Researcher: How can a binder cover a site where exposed tryptophans, prolines and leucines lie beside positively charged side chains? The target is a polyketide cyclase from Actinomycetes, and the design is an 89-residue minibinder.

Target sequence: MAKVTRTMCAAAEQVYAILADGWTYSDWVVGTAHIRDVDASWPQPGSRLHHKVGPWPLSINDTSTVTALTPGRGLALRAGIWPLGEAAVRITLEPTSAGETRVTMFEDFQAGPLHWLKNKINDMVLHRRNVEALRRLAELAEHSRHTIRSRR

Starting binder: SRRRRLELEVLNKLRSYSYADIVDFLRFLFKEVGGVSPDPERFAEGWRYASARAGLSPAELAASVSFQMGLSAEKILDYIRRFEEYRRQ

Folding the sequences together gives this model.
């Protein structure tokens, strides 16, 4: 299991608003090239994010499904990142002071080649990706951008 | 763009590889990046399934895995060169 923590100079509701907007995921999630569609119910449990994984021209269609929601404080999802596999992701938001939030991202492969080969490399791969993802998320949240993402 | 051109070059370099070569390249890559040499038979079986699930040719699989591990096209081209040197020994 990979665990990455980053303190962000943003209130938990600012970070949560980004997580609750499925169209932002191509801007901060590493490996997500494009958001094709977001279920109207996002981020309710069972809702899906339809995305392209991987760089052009090798991008493939996949989905991520919300598995649990803690309103204002986090969510969990199952992300398709084939051919590497399928991963369980959990993101928690812990307010630490006014305008500051400790954000933690847990990720582990649940299916596919990296899961079946046992996780000797998984933590390194996931850790590298998630450090960058949280850096991008912080940029979105700290600049007070509640941006509408491209739907291309 | 320069990035897209390099990405296509990765795919073009891997197009001549057999599936066995692709599996060997990926084992080399996992050792160089993660310091672990996976079991050859389980490794090959896992990637065959993943290739079919994702609808990728062997070359597309190797490129996709390398990019999804977070490597730039420049880094991947360097690993390809090093792999080819390695297997000449």
């Amino acid at each position: 299991m990979a665990k990455v923590t980053r303190t962000m100079c943003a209130a938990a509701e600012q970070v949560y608003a980004i997580l609750a907007d499925g169209w932002t995921y191509s801007d901060w999630v590493v490996g997500t090239a494009h958001i094709r569609d977001v279920d109207a119910s996002w981020p309710q449990p069972g809702s899906r994010l339809h995305h392209k994984v991987g760089p052009w021209p090798l991008s493939i269609n996949d989905t991520s499904t919300v598995t649990a929601l803690t309103p204002g404080r986090g969510l969990a999802l199952r992300a398709g990142i084939w051919p590497l596999g399928e991963a369980a992701v959990r993101i928690t938001l812990e307010p630490t002071s006014a305008g500051e939030t400790r954000v933690t991202m847990f990720e582990d492969f649940q299916a596919g080649p990296l899961h079946w080969l046992k996780n000797k490399i998984n933590d390194m791969v996931l850790h590298r990706r998630n450090v960058e993802a949280l850096r991008r998320l912080a940029e979105l949240a700290e600049h007070s951008r509640h941006t509408i993402r491209s739907r291309r | 763009s320069r990035r897209r051109r390099l990405e296509l070059e990765v795919l073009n370099k891997l197009r001549s590889y057999s599936y066995a070569d692709i599996v060997d390249f990926l084992r080399f890559l996992f050792k160089e990046v993660g310091g672990v040499s996976p079991d050859p038979e389980r490794f090959a079986e896992g990637w065959r399934y993943a290739s079919a699930r994702a609808g990728l040719s062997p070359a597309e699989l190797a490129a996709s895995v390398s990019f999804q591990m977070g490597l730039s096209a420049e880094k991947i081209l360097d690993y390809i060169r090093r792999f080819e040197e390695y297997r000449r020994q």

Modeller: All the structures and binding effects we discuss are computed, not measured. Each trial edits the binder and is compared with the current lead.

Researcher: What does R42E do in helix 3?

Modeller: Predicted affinity is much higher, making this the current lead. Binder Arg42 grazes target Trp116, while Glu42 also approaches target Lys118, suggesting a better charge match. The whole pose shifts too: binder Glu7 gains a hydrogen bond to the target's Trp56 backbone, and nonpolar contacts rearrange, so charge may be only part of it.

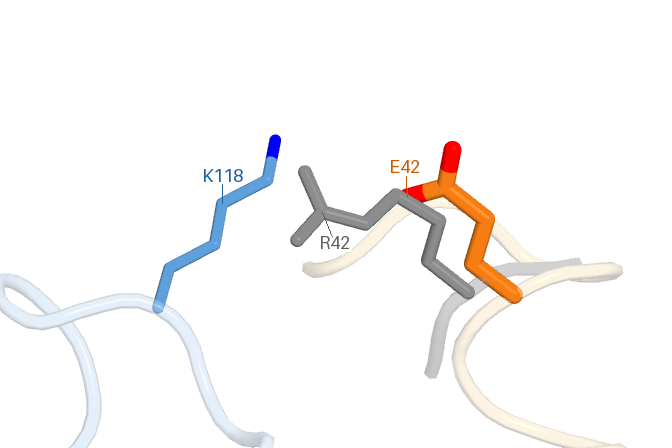
R42E near target Lys118, with the old binder overlaid on the new pose (old side chain gray, new orange, target blue). These views use one predicted model apiece and draw its polar contacts as dashes; the description keeps to bonds found in a majority of the models.

Researcher: And R3L+W47N, in helices 1 and 3?

Modeller: That brings a large predicted loss. Binder Trp47 rests against target Leu114, whereas Asn47 only brushes target Trp116. Binder position 3 loses a faint contact with target Ala33. Removing the aromatic ring seems the likelier cause, but neither edit is isolated.

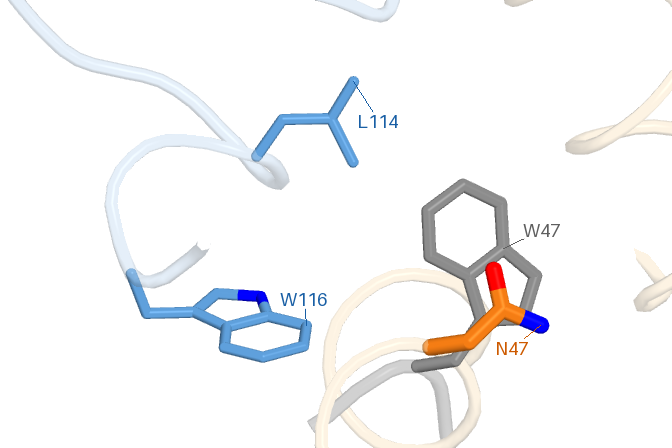
W47N with target Leu114 and Trp116.

Researcher: What about Y49K+R53A, both in helix 3?

Modeller: Predicted affinity increases greatly, and both edits join the current lead. Binder Tyr49 has no stable partner, but Lys49 lies against target Trp116. Binder position 53 keeps its contact with target Pro113. Lysine can pair well with an aromatic face, though either edit could be responsible.

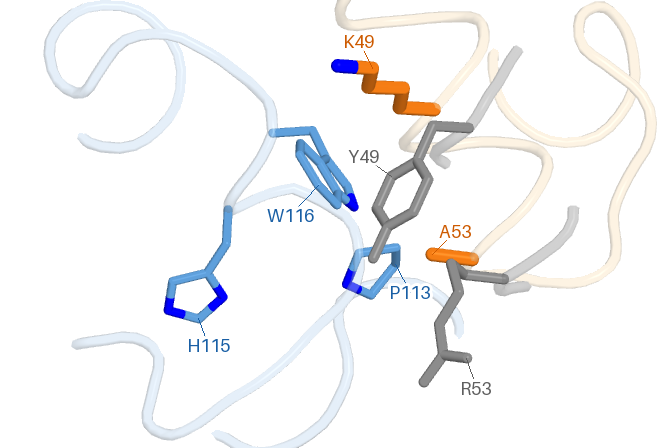
Y49K+R53A with target Pro113, His115 and Trp116.

Researcher: How does neighboring A54L fare?

Modeller: It is predicted to be very damaging. Both side chains meet target Pro113, but with leucine, binder Phe43 and Trp47 change partners and binder Val36 loses target Met124. The extra bulk may displace helix 3.

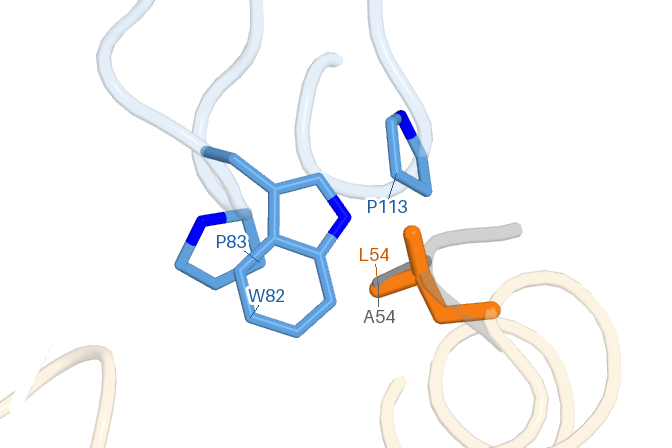
A54L with target Trp82, Pro83 and Pro113.

Researcher: And A54I?

Modeller: Predicted affinity is much lower. Isoleucine reaches target Trp82 and Pro83 as well as Pro113, while binder Ala53 loses that last contact. Both substitutions suggest there is room here only for something small.

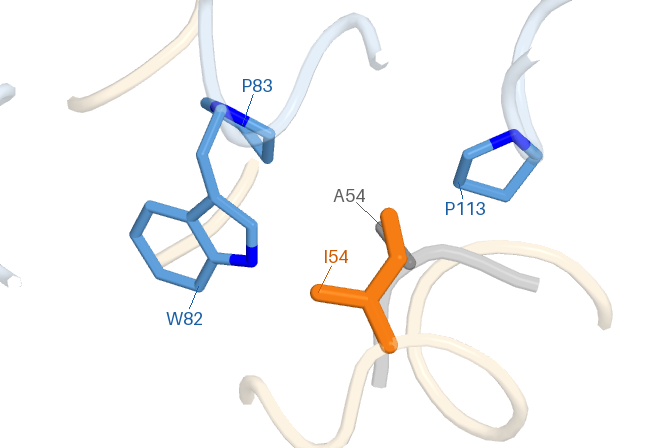
A54I with target Trp82, Pro83 and Pro113.

Researcher: What follows from R4S+Q68D, in helices 1 and 4?

Modeller: The pair is computed to be strongly unfavorable. Binder position 4 still touches target Trp56. Binder Gln68 hydrogen-bonds to target Arg129 and the Trp82 backbone, and Asp68 trades these bonds for a salt bridge with that arginine. The bridge may not repay stripping water from a carboxylate, although R4S could contribute.

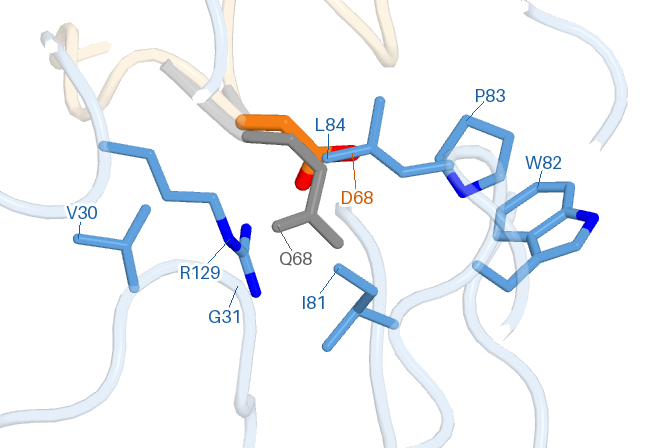
Q68D with target residues including Trp82, Leu84 and Arg129.

Researcher: What does A50Y do in helix 3?

Modeller: Predicted affinity decreases. Alanine skims target Pro113, Leu114 and Trp116. Tyrosine presses against these and target Leu117, and hydrogen-bonds to the target's Pro83 backbone. These richer contacts do not explain the loss.

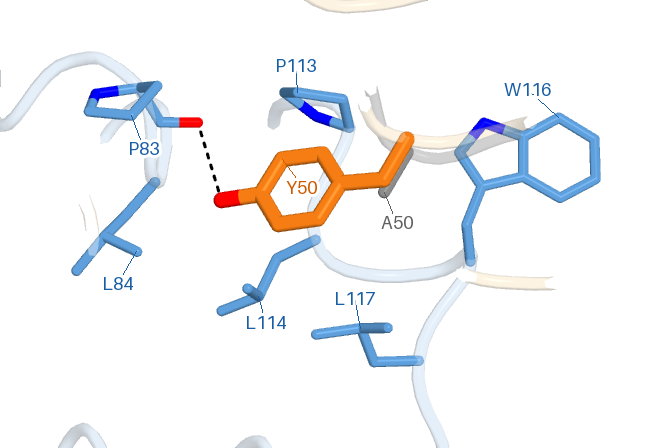
A50Y with target Pro83, Leu84, Pro113, Leu114, Trp116 and Leu117.

Researcher: And W47V+A54I, in the same helix?

Modeller: There is a large predicted loss. Binder position 47 switches from target Leu117 to Trp116, and binder Ile54 again adds target Trp82 and Pro83. A54I alone is already computed to be very unfavorable, so valine's own effect is unclear.

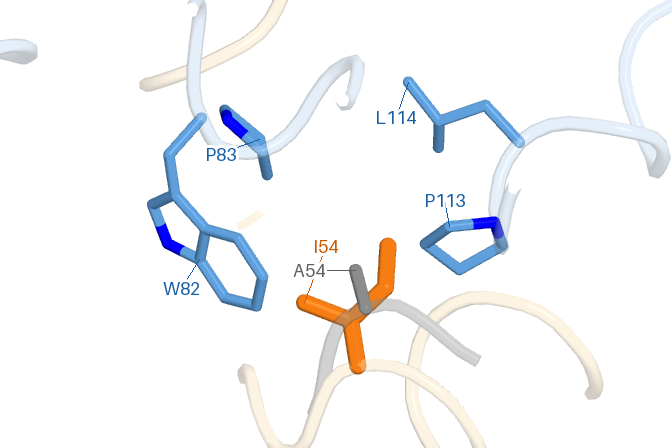
A54I with target Trp82, Pro83, Pro113 and Leu114.

Researcher: How about K49L+Q68S?

Modeller: Predicted affinity decreases sharply. Binder Leu49 retains the contact with target Trp116. Binder Ser68 stays against target Leu84 but makes none of glutamine's hydrogen bonds. Serine is probably too short, though losing the lysine's charge may also matter.

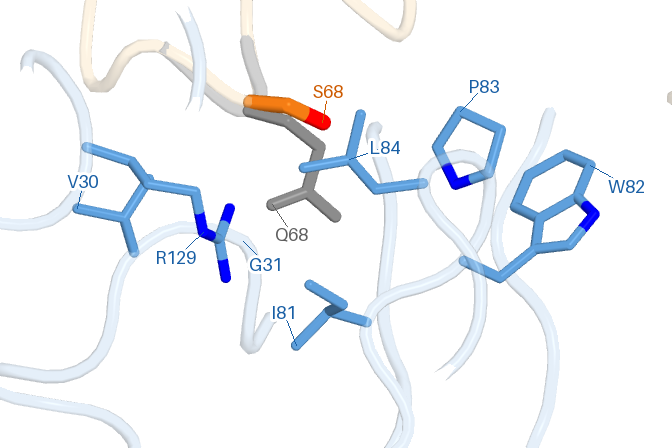
Q68S with target residues including Trp82, Leu84 and Arg129.

Researcher: What happens with V65F, in helix 4?

Modeller: It is computed to be highly unfavorable. Valine lightly touches target Leu84, Leu114 and Val125, while phenylalanine engages these fully, along with Leu117. However, binder Phe43 loses target Ile121 and binder Lys49 loses target Trp116, so the ring may disturb the seating of helix 3.

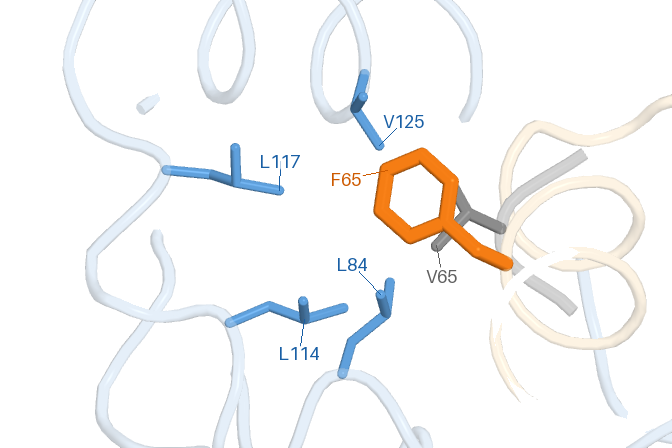
V65F with target Leu84, Leu114, Leu117 and Val125.

Researcher: And E60L, earlier in that helix?

Modeller: It is predicted to be tolerated, with essentially no change, so the current lead keeps Glu60. Either side chain lies against target Leu58, suggesting that glutamate's carbon stem already supplies enough nonpolar contact.

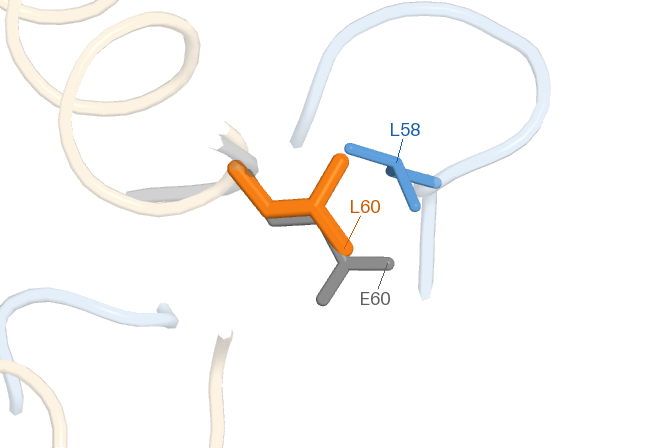
E60L with target Leu58.

Researcher: What about G34P, in helix 2?

Modeller: Predicted affinity is far lower. Glycine's glancing contact with target Met124 disappears, and binder Val33 moves from target Arg128 to Met124. Proline restricts the backbone and lacks an amide hydrogen, so it may distort the helix.

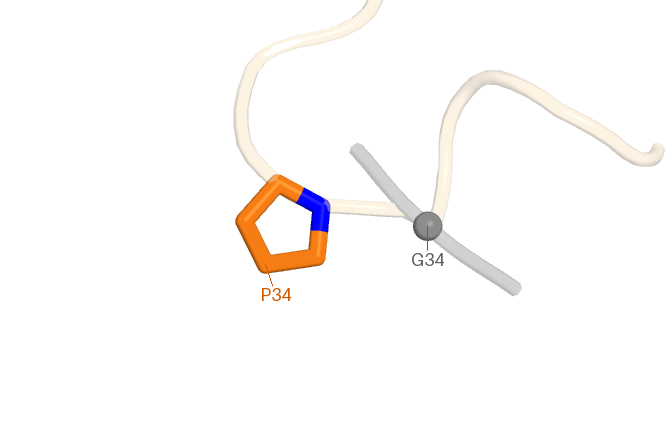
G34P, with the old binder overlaid on the new pose and no target residue near enough to draw.

Researcher: How does S64H fare in helix 4?

Modeller: It gives a predicted gain and enters the current lead. Serine contacts only target Pro83, whereas histidine also spans target Pro55, Leu58 and Leu84. Binder Val65 settles against target Leu84 and Val125. This broader packing plausibly outweighs the loss of binder Gln68's hydrogen bond to the target's Trp82 backbone.

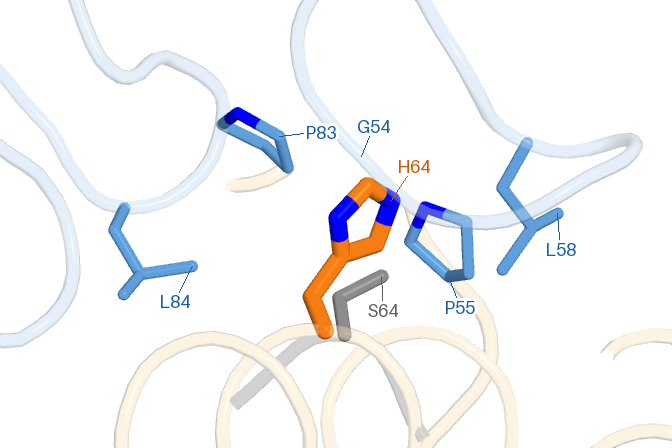
S64H with target Gly54, Pro55, Leu58, Pro83 and Leu84.

Researcher: And R4Y+K49Y?

Modeller: Together they are predicted to be severely damaging. The tyrosines keep the existing contacts with target Trp56 and Trp116, respectively, but binder Leu61 loses target Leu114 and binder Val65 loses target Val125. Each edit removes a positive charge beside a tryptophan, a possible cost that cannot be assigned to either alone.

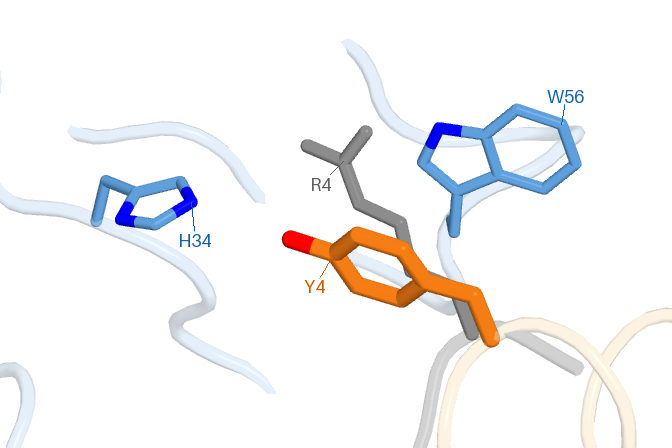
R4Y with target His34 and Trp56.

Researcher: What does G70N do, in the loop after helix 4?

Modeller: Predicted affinity decreases steeply. Glycine sits at the fringe of target Val30, Glu132 and Arg136. Asparagine leans on that glutamate, while binder His64 loses target Leu84 and binder Val65 loses target Val125. The turn may need glycine's backbone freedom.

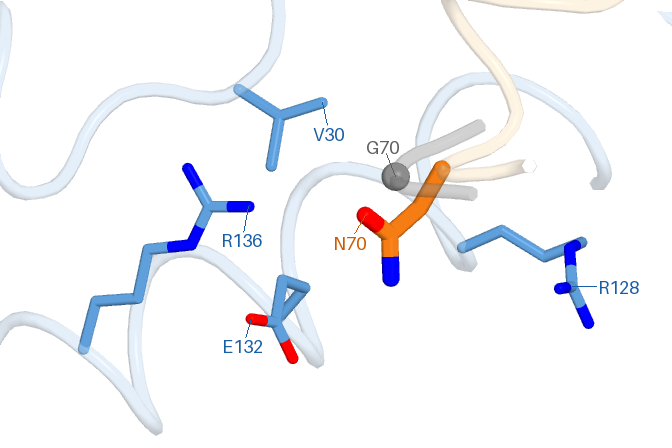
G70N with target Val30, Arg128, Glu132 and Arg136.

Researcher: Which design ranks best overall?

Modeller: The one carrying R42E+Y49K+R53A+S64H. Its predicted affinity is much higher than the starting binder's, and its interface is modelled with confidence.

Its sequence is: SRRRRLELEVLNKLRSYSYADIVDFLRFLFKEVGGVSPDPEEFAEGWRKASAAAGLSPAELAAHVSFQMGLSAEKILDYIRRFEEYRRQ

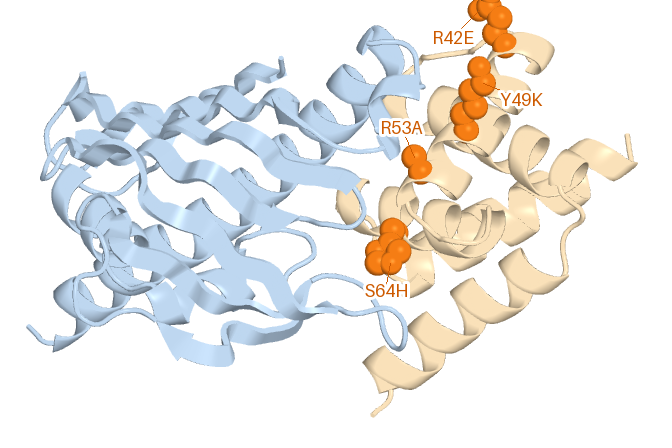
The final complex, with the target pale blue, the binder pale orange and side chains that differ from the start as orange spheres.

Researcher: So what does this target want from a binder?

Modeller: The predictions favor broad nonpolar coverage. Binder Leu8 and Leu11 cover the target loop around Pro57, and binder Phe30, Phe43, Trp47 and Met69 cover the target stretch from Leu117 to Arg128. Histidine at binder position 64 bridges the target's Pro55 and Pro83 regions.

They also favor well-placed polar groups: binder Glu42 forms a salt bridge with target Lys118, binder Glu7 bonds to the target's Trp56 backbone, and binder Gln68 reaches target Arg129. Binder Lys49 appears to suit target Trp116, although the evidence for positions 49 and 68 comes from paired edits.

Elsewhere on the binder, position 60 accepts glutamate or leucine. The predictions favor keeping glycine at 34 and 70, alanine at 50 and 54, and valine at 65, and avoiding bulky replacements there even when they touch more of the target.